# Side-chain requirements of an antibody interface with an SHSP domain-containing protein

The target is an SHSP (small heat shock protein) domain-containing protein from Acidobacteriota, and the sequence used may represent just one domain. Its binding site combines strand and helical surfaces, and the binder is an antibody Fv.

Target sequence: MEQKKGTPASEAAASVERVTEPKATIKIEGQEFELDAALAQEDKTLKVVLQPHFASVENANITREVKEGKLTVTIVKRAQHKGAR

Starting design: VH: QVQLVQSGAEVKKPGASVKVSCRASGYIFIGFYMSWVRQAPGQGLEWMGWIYFDDGETDYSQKLQGRVTMTTDTSTNTVYMELRTLQSDDTAVYYCARSYAIYLGSSRILNLDVWGQGTTVTVSS VL: DVVMTQSPLSLPVTLGQPASISCRSSQSLLHSNGNNYLNWFQQGPGQSPRRLIYKASNRYSGVPDRFSGSGSGTDFTLKISRVEAEDVGVYYCMQNLQEPLTFGGGTKVEIK

The predicted pose of the binder on its target:
Amino acid sequence: MEQKKGTPASEAAASVERVTEPKATIKIEGQEFELDAALAQEDKTLKVVLQPHFASVENANITREVKEGKLTVTIVKRAQHKGAR
Amino acid sequence: QVQLVQSGAEVKKPGASVKVSCRASGYIFIGFYMSWVRQAPGQGLEWMGWIYFDDGETDYSQKLQGRVTMTTDTSTNTVYMELRTLQSDDTAVYYCARSYAIYLGSSRILNLDVWGQGTTVTVSS
Amino acid sequence: DVVMTQSPLSLPVTLGQPASISCRSSQSLLHSNGNNYLNWFQQGPGQSPRRLIYKASNRYSGVPDRFSGSGSGTDFTLKISRVEAEDVGVYYCMQNLQEPLTFGGGTKVEIK
């Protein structure tokens, strides 16, 4: 019996966090452009498209954000991070 | 590995139609365009148009508008190109080429990444 | 439509020597973002075309570094620093700044 309003992040996958816009924004190596959203939703396909142009994508941290149906993919080369702490 | 496998060679008479298939092996076309490019004997490459696999939207070169139709079959991961009212100068090798778009505002930059092996279409009386 | 003109039409080269191929477009291929949307493809004998260069000067992964592209606006060049036997074939420039996509007429590189 929990009523919450203003925790859209905790329920984002269920409501307004779906990808509904046809194009996704890609941010990689200081560049920004758009792809068809279908190419950007999974790492496997995204890497197929991007690898010939951005070899760093193979070992990158890839994060996705959906805001009002628009997918944004941010790709940061993993240079030195080690998570073992 | 992605391969585009095209249907076999065709010999046609003037006025006939030809339908060439292009099937992806090892991957699906969702989010990709398929371009078609032809090459007449001893000549260069001519872009014919594209089809967007997801919704079947097409755009054809003005030269071929009215004679070409491209379709998809999502259940078999296959694209078809049909060219009607064939003439002798339609004799060529026909290639499918998987394409993806980079969008820069309203501009669409199509990149051709994987090519099929080609289908020879010969139009002779 | 953007007309693409290549020269020479035929380029016989001795193995190990450089080759240079010119491509000229009827309209500028330079986008306001600073990139030139000019590509190079190679077609070996009996083979499908394969991609070499995008945005005038960028090699695709797996393309040997003896291939280099240069140029801007309407004038572009593909260079092969030292021609090898597998480099024989026809080379095409292509613009993808606007549709229809258009190709140059091709330059046949052959070993003499």
């Amino acid at each position: 019996m929990e009523q919450k309003k203003g925790t859209p992040a905790s329920e984002a996958a269920a409501s307004v966090e779906r990808v509904t816009e046809p194009k996704a924004t890609i941010k990689i190596e200081g560049q920004e452009f758009e792809l068809d959203a279908a190419l950007a939703q999974e790492d496997k396909t995204l890497k197929v498209v991007l690898q010939p142009h951005f070899a760093s994508v193979e070992n990158a941290n890839i994060t996705r954000e959906v805001k009002e149906g628009k997918l944004t993919v941010t790709i940061v080369k993993r240079a030195q991070h080690k998570g073992a702490r | 590995q992605v391969q585009l496998v095209q249907s076999g060679a065709e010999v046609k008479k003037p006025g006939a139609s030809v339908k060439v298939s292009c099937r992806a092996s090892g991957y699906i076309f969702i989010g990709f365009y398929m371009s078609w490019v032809r090459q007449a004997p001893g000549q260069g490459l001519e872009w014919m148009g594209w089809i967007y696999f997801d919704d079947g939207e097409t755009d054809y070169s003005q030269k071929l508008q009215g004679r070409v139709t491209m379709t998809t079959d999502t259940s078999t991961n296959t694209v078809y190109m049909e060219l009607r009212t064939l003439q002798s100068d339609d004799t060529a090798v026909y290639y499918c080429a998987r394409s993806y778009a980079i969008y820069l505002g309203s501009s669409r930059i199509l990149n051709l990444d994987v090519w099929g092996q080609g289908t020879t279409v010969t139009v002779s009386s | 439509d953007v007309v693409m003109t290549q020269s020479p039409l035929s380029l016989p080269v001795t193995l190990g020597q450089p080759a240079s191929i010119s491509c000229r477009s009827s309209q500028s291929l330079l986008h306001s973002n600073g990139n030139n949307y000019l590509n190079w493809f190679q077609q070996g004998p009996g083979q499908s075309p394969r991609r070499l260069i995008y945005k005038a000067s960028n090699r695709y992964s797996g393309v040997p570094d003896r291939f280099s592209g240069s140029g801007s606006g309407t004038d572009f060049t593909l260079k092969i620093s030292r021609v090898e036997a597998e480099d024989v074939g026809v080379y095409y420039c292509m613009q993808n700044l606007q549709e229809p996509l258009t190709f140059g007429g091709g330059t046949k590189v052959e070993i003499k």

The site comprises Lys23 and Gln31 to Asp36 in strands, together with Ala38, Leu39, Lys44, Val49, Leu50, Pro52 and His53 in helices. Target residues carry no prefix, whereas H: and L: mark the binder's heavy and light chains, each numbered sequentially. Every mutant is built on, and compared with, the best design so far, called the template. All structures and changes in binding are computed, and none has been checked by experiment.

## 1. H:p.Phe32Val

When H:p.Phe32Val is introduced, the predicted complex is weaker. In the template, H:Phe32 of CDR-H1 rests against Leu39, Thr45 and Val49. Valine makes no lasting contact, probably because it is too short to reach this largely nonpolar patch. The binder shifts, bringing H:Ile30 onto Leu39 but losing contacts with Asp36. The template is retained.

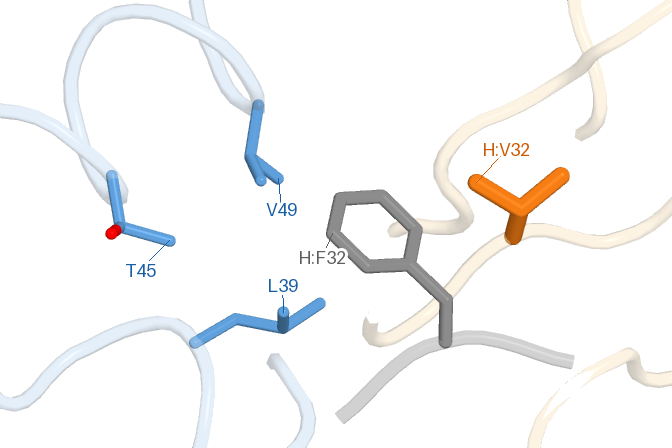
H:p.Phe32Val is shown with the old side chain in gray, the new one in orange, and target residues Leu39, Thr45 and Val49 in blue. Here and below, any dashes link polar atoms that lie close in one sampled model; the discussion ignores those that don't recur across predictions.

## 2. H:p.Gly31Tyr, H:p.Phe32Thr, H:p.Tyr33Trp and L:p.Tyr60Met

On this prediction, H:p.Gly31Tyr, H:p.Phe32Thr, H:p.Tyr33Trp and L:p.Tyr60Met together would make binding weaker. In CDR-H1, H:Tyr31 gains packing against Ala38 and Leu39, but H:Thr32 gives up the phenylalanine's contacts and H:Trp33 finds no stable partner. In CDR-L2, L:Met60 only grazes Pro52 and His53, which the tyrosine covered. Lost aromatic packing plausibly outweighs the gains, although no single mutation can be blamed. None is kept.

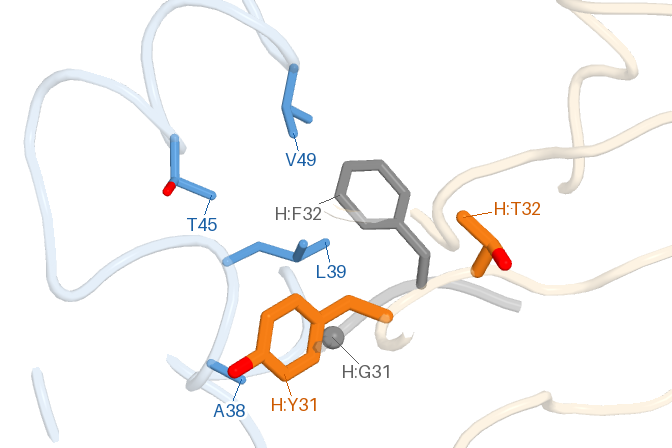
H:p.Gly31Tyr and H:p.Phe32Thr are shown with target residues Ala38, Leu39, Thr45 and Val49.

## 3. H:p.Tyr27Ile and H:p.Tyr100Thr

The calculations indicate that H:p.Tyr27Ile with H:p.Tyr100Thr strongly disfavors complex formation. H:Ile27 in CDR-H1 loses a marginal contact with Lys44. H:Thr100 in CDR-H3 still meets Val49 and hydrogen-bonds to His53, but lacks the tyrosine's packing against that histidine. Contacts from H:Tyr52 and H:Tyr103 to Asp36 also disappear, and new packing around Pro52 and His53 apparently does not compensate. The template stands.

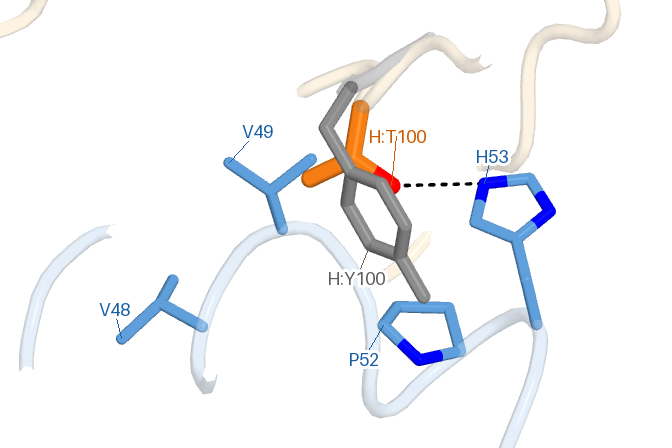
H:p.Tyr100Thr is shown near target residues Val48, Val49, Pro52 and His53, with the old binder superimposed on the new pose.

## 4. H:p.Leu104Trp and H:p.Asn111Glu

Assuming the binder acquires H:p.Leu104Trp and H:p.Asn111Glu, the complex is expected to be more stable. Both positions lie in CDR-H3. Where leucine merely brushed Phe33, the broad indole of H:Trp104 lies against Gln31 and Phe33. H:Glu111, longer than the unengaged asparagine it replaces, reaches His53. Added contact at either place could account for the gain. This mutant becomes the template.

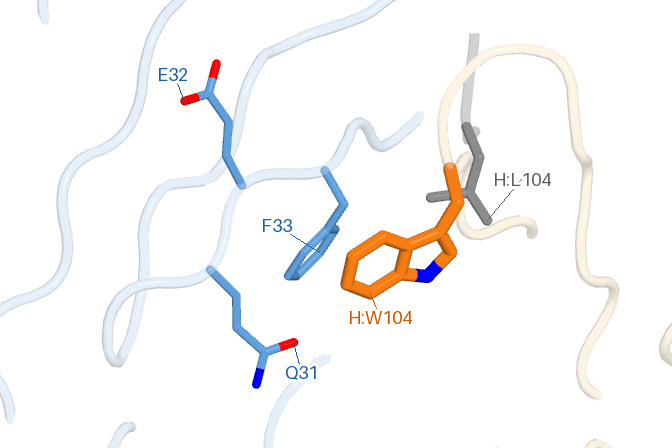
H:p.Leu104Trp is shown beside target residues Gln31, Glu32 and Phe33.

## 5. H:p.Tyr27Leu, H:p.Ile30Tyr, H:p.Glu111Thr and L:p.Tyr60Thr

For H:p.Tyr27Leu, H:p.Ile30Tyr, H:p.Glu111Thr and L:p.Tyr60Thr, the predicted consequence is that binding worsens greatly. In the current template, H:Tyr27 lies against Lys44 and Val48, H:Glu111 against His53, and L:Tyr60 against Pro52. Their smaller replacements all disengage, while H:Tyr30 stays as peripheral to Ala38 and Leu39 as the isoleucine was. The penalty probably reflects accumulated losses of packing, and the mutations are discarded.

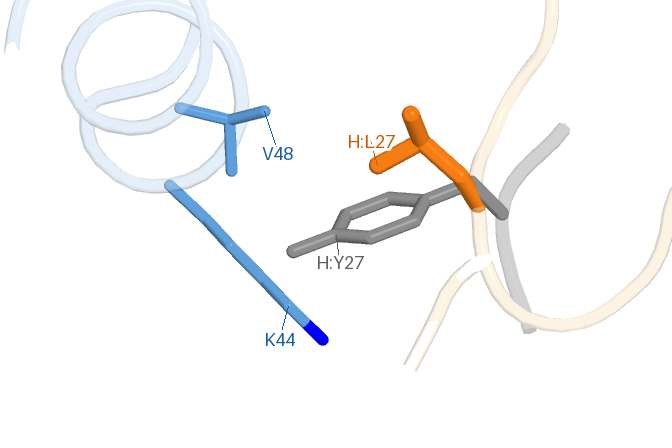
H:p.Tyr27Leu is shown with target residues Lys44 and Val48.

## 6. H:p.Tyr52His, H:p.Ala101Leu, H:p.Tyr103Met and L:p.Tyr60Phe

With H:p.Tyr52His, H:p.Ala101Leu, H:p.Tyr103Met and L:p.Tyr60Phe, the computed binding outlook is negative. In CDR-H3, H:Met103 preserves the main-chain hydrogen bond with Glu34 but loses the tyrosine's packing and hydrogen bond at Asp36, while H:Leu101 remains marginal. H:His52 in CDR-H2 trades packing against Asp36 for a hydrogen bond, and L:Phe60 adds contact with His53. H:Asp54 also comes close to Asp36, so repulsion between carboxylates may contribute. The template is unchanged.

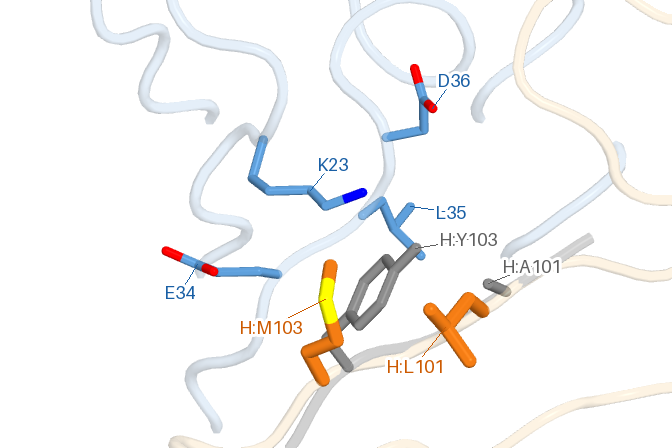
H:p.Tyr103Met and H:p.Ala101Leu are shown with target residues Lys23, Glu34, Leu35 and Asp36.

## 7. H:p.Arg98Gly and H:p.Tyr103Asp

When H:p.Arg98Gly and H:p.Tyr103Asp are introduced, the modelled complex is weaker. H:Asp103 keeps the backbone bond with Glu34, but leaves Lys23, Leu35 and Asp36 and places a negative charge beside the glutamate. H:Gly98 loses a faint contact with Val48 and may loosen CDR-H3. The binder moves, and H:Phe32 leaves its nonpolar patch. Repulsion and lost packing are both plausible causes, and neither mutation is kept.

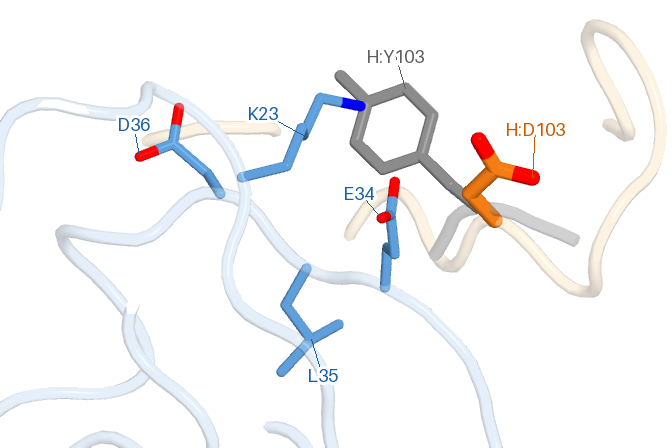
H:p.Tyr103Asp is shown with target residues Lys23, Glu34, Leu35 and Asp36.

## 8. H:p.Gly31Ser

On this prediction, H:p.Gly31Ser would make binding much weaker. Glycine only skims Asp36, Ala38 and Leu39, whereas serine presses against Asp36 and Leu39, and H:Tyr52 gains a hydrogen bond to Asp36. These contacts do not explain the result. There may be too little room for a side chain, or CDR-H1 may need a backbone conformation that favors glycine. The template keeps H:Gly31.

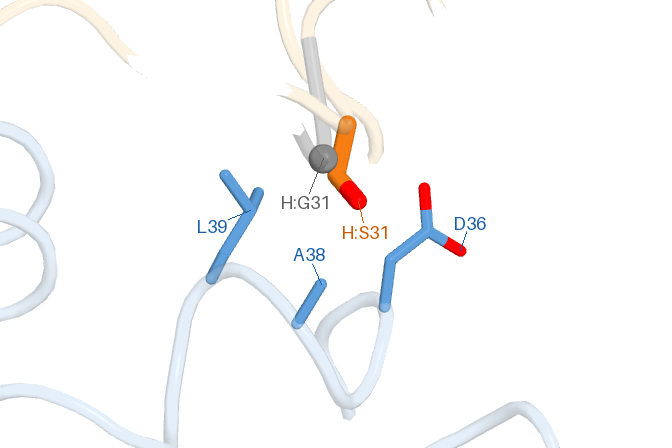
H:p.Gly31Ser is shown beside target residues Asp36, Ala38 and Leu39.

## 9. L:p.Lys55Val

The calculations indicate that L:p.Lys55Val is roughly neutral toward complex formation. This CDR-L2 lysine makes only glancing contact with His53, and valine has no persistent partner, so little appears to be at stake. The template stays as it is.

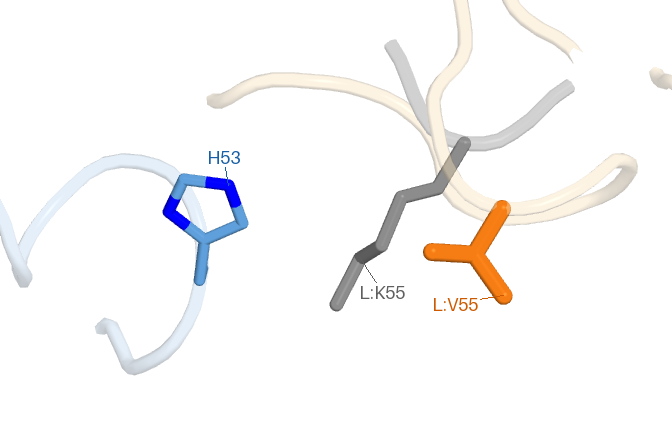
L:p.Lys55Val is shown with target residue His53.

## 10. H:p.Tyr103Met and L:p.Tyr54Glu

Assuming the binder acquires H:p.Tyr103Met and L:p.Tyr54Glu, the complex is expected to be about as stable as before. H:Met103 retains only its packing and backbone bond with Glu34. The framework residue L:Glu54 lets go of Pro52 but still contacts and hydrogen-bonds to His53. A new hydrogen bond from H:Tyr52 to Asp36 and packing of H:Tyr100 against His53 may offset the losses. The pair is not carried forward.

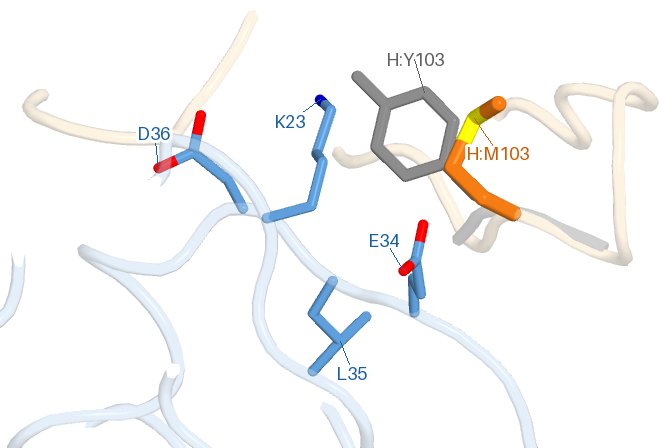
H:p.Tyr103Met is shown with target residues Lys23, Glu34, Leu35 and Asp36.

## 11. H:p.Ser99Ile, H:p.Tyr100Ile, H:p.Ile102Phe and H:p.Tyr103Phe

For H:p.Ser99Ile, H:p.Tyr100Ile, H:p.Ile102Phe and H:p.Tyr103Phe, the predicted consequence is that binding improves. H:Ile99, like the serine, does not engage the target, and H:Ile100 stays against Val49 without the tyrosine's hydrogen bond. H:Phe102 keeps Phe33 and Leu35 but not His53, while H:Phe103 keeps Lys23 and Glu34, including the backbone bond, but releases Leu35 and Asp36. Elsewhere, hydrogen bonds form from H:Tyr52 to Asp36 and from H:Glu111 to His53, as L:Tyr54 loses some contact.

These mixed changes do not clearly explain the gain. A more hydrophobic CDR-H3 may suit Phe33, Leu35 and Val49, but credit cannot be assigned to any one mutation. All four enter the template.

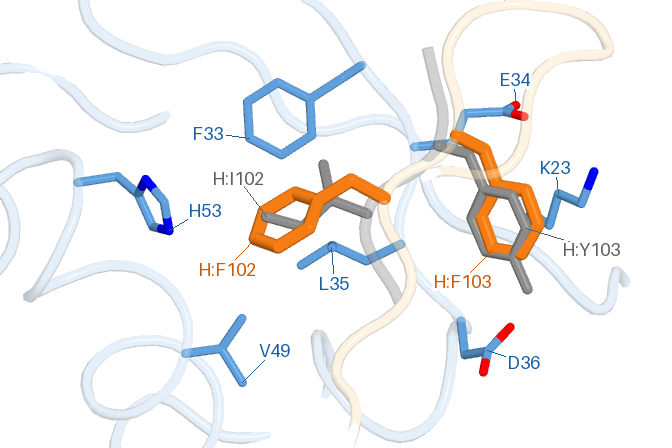
H:p.Tyr103Phe and H:p.Ile102Phe are shown with target residues Lys23, Phe33 to Asp36, Val49 and His53.

## 12. L:p.Tyr60Trp

With L:p.Tyr60Trp, the computed binding outlook is positive. Both side chains rest on Pro52, but the larger indole may offer the proline ring a better stacking surface. The effect could also be indirect, since H:Phe102 now reaches Val49 and His53, and H:Trp104 settles against Gln31. This mutant becomes the template.

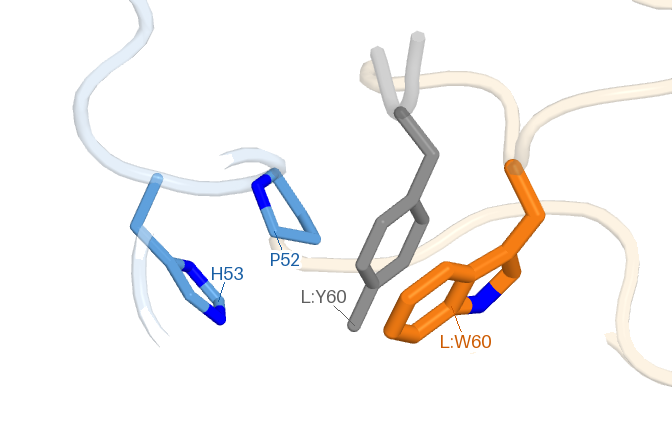
L:p.Tyr60Trp is shown beside target residues Pro52 and His53.

## 13. H:p.Ile100Thr, H:p.Phe102Met, H:p.Phe103Lys and L:p.Tyr54Lys

When H:p.Ile100Thr, H:p.Phe102Met, H:p.Phe103Lys and L:p.Tyr54Lys are introduced, the predicted complex is far weaker. In the template, these CDR-H3 residues span the site from Lys23 and Glu34 to Val49 and His53, while L:Tyr54 holds Pro52 and His53. The mutant cannot be placed reliably on the target, so its contacts are unknown. Exchanging so much hydrophobic surface for polar or flexible side chains may undermine the interface. The template is retained.

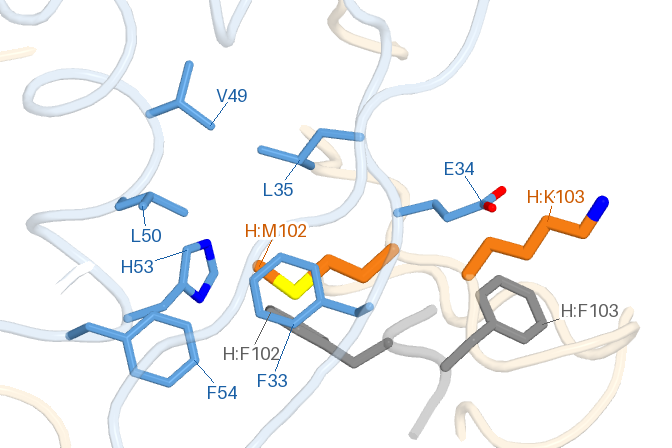
H:p.Phe102Met and H:p.Phe103Lys are shown with target residues including Phe33, Glu34, Leu35, Val49 and His53.

## 14. L:p.Lys55Leu

On this prediction, L:p.Lys55Leu would leave binding about the same. In this template the lysine lies against His53 and hydrogen-bonds to it, whereas leucine scarcely reaches it. The interaction seems dispensable, perhaps because other binder residues also engage the histidine. The mutation is not adopted.

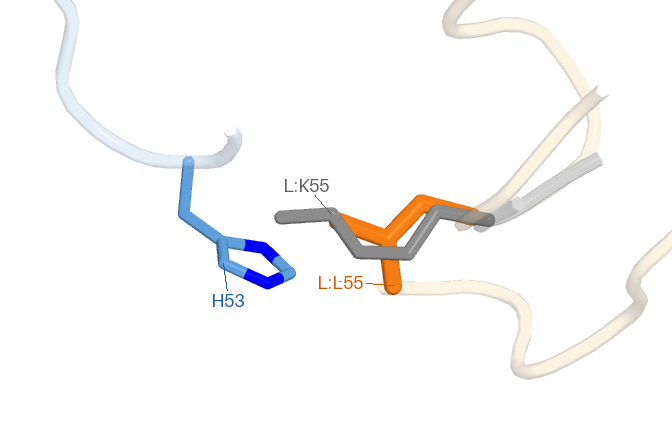
L:p.Lys55Leu is shown with target residue His53.

## 15. H:p.Gly31Ile

The calculations indicate that H:p.Gly31Ile strongly disfavors complex formation. Isoleucine makes close contact with Asp36, Ala38 and Leu39, which glycine only brushed. The binder is displaced, however, and despite gains elsewhere, packing is lost between H:Tyr52 and Asp36 and between H:Phe102 and Val49. As small, polar serine is also costly, the likelier problem is the presence of a side chain rather than its chemistry. Glycine stays in the template.

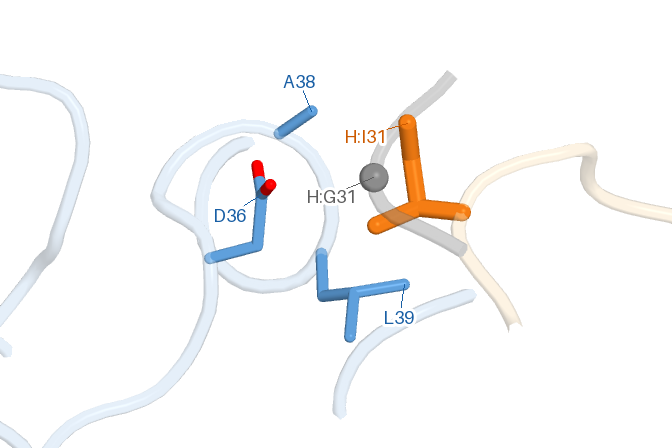
H:p.Gly31Ile is shown beside target residues Asp36, Ala38 and Leu39.

## 16. H:p.Phe103Leu

Assuming the binder acquires H:p.Phe103Leu, the complex is expected to be about as stable as before. Leucine reproduces the packing against Lys23 and Glu34 and keeps the backbone bond, suggesting that an aromatic ring is unnecessary here. H:Glu111 loses its hydrogen bond to His53 without evident net cost. The template is unchanged.

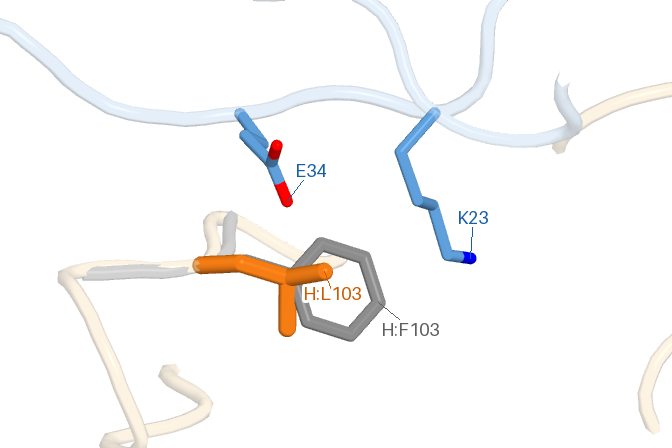
H:p.Phe103Leu is shown with target residues Lys23 and Glu34.

## The final design and the target's preferences

The best design overall is mutant 12, which has a confidently modelled interface and is predicted to bind far better than the starting Fv. It carries H:p.Ser99Ile, H:p.Tyr100Ile, H:p.Ile102Phe, H:p.Tyr103Phe, H:p.Leu104Trp, H:p.Asn111Glu and L:p.Tyr60Trp.

Final design: VH: QVQLVQSGAEVKKPGASVKVSCRASGYIFIGFYMSWVRQAPGQGLEWMGWIYFDDGETDYSQKLQGRVTMTTDTSTNTVYMELRTLQSDDTAVYYCARIIAFFWGSSRILELDVWGQGTTVTVSS VL: DVVMTQSPLSLPVTLGQPASISCRSSQSLLHSNGNNYLNWFQQGPGQSPRRLIYKASNRWSGVPDRFSGSGSGTDFTLKISRVEAEDVGVYYCMQNLQEPLTFGGGTKVEIK

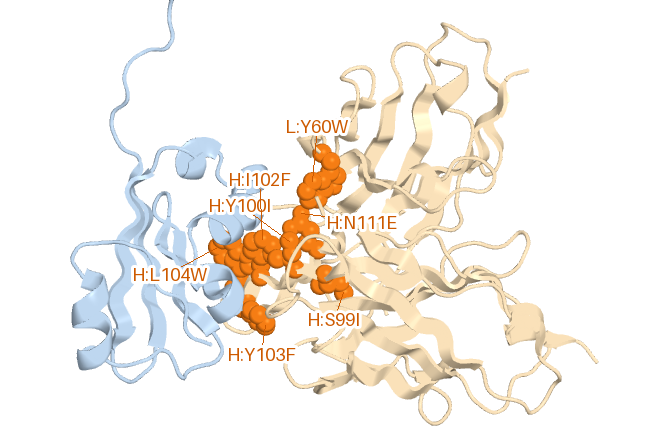
The whole final complex is shown with the target in pale blue, the binder in pale orange, and side chains that differ from the start as orange spheres.

The predictions favor a hydrophobic CDR-H3 that bridges strand and helix, with H:Ile100 on Val49, H:Phe102 among Phe33, Leu35, Val49 and His53, and H:Trp104 on Gln31 and Phe33. These residues, like H:Glu111 at His53, are supported only in combination. Position H:103 pairs its backbone with Glu34 and is served about equally by phenylalanine or leucine. Around this core, the models prefer large aromatic side chains, namely H:Phe32 against Leu39 and L:Trp60 against Pro52. H:Tyr52 and L:Tyr54 add packing and hydrogen bonds at Asp36 and Pro52 respectively, whereas L:55 tolerates valine or leucine in place of lysine.

The predictions argue most directly against adding a side chain at H:Gly31 or shrinking H:Phe32. More tentatively, since the evidence comes from combined mutations, they disfavor a charged residue at H:103, threonine at H:100 and aliphatic replacements for H:Tyr27.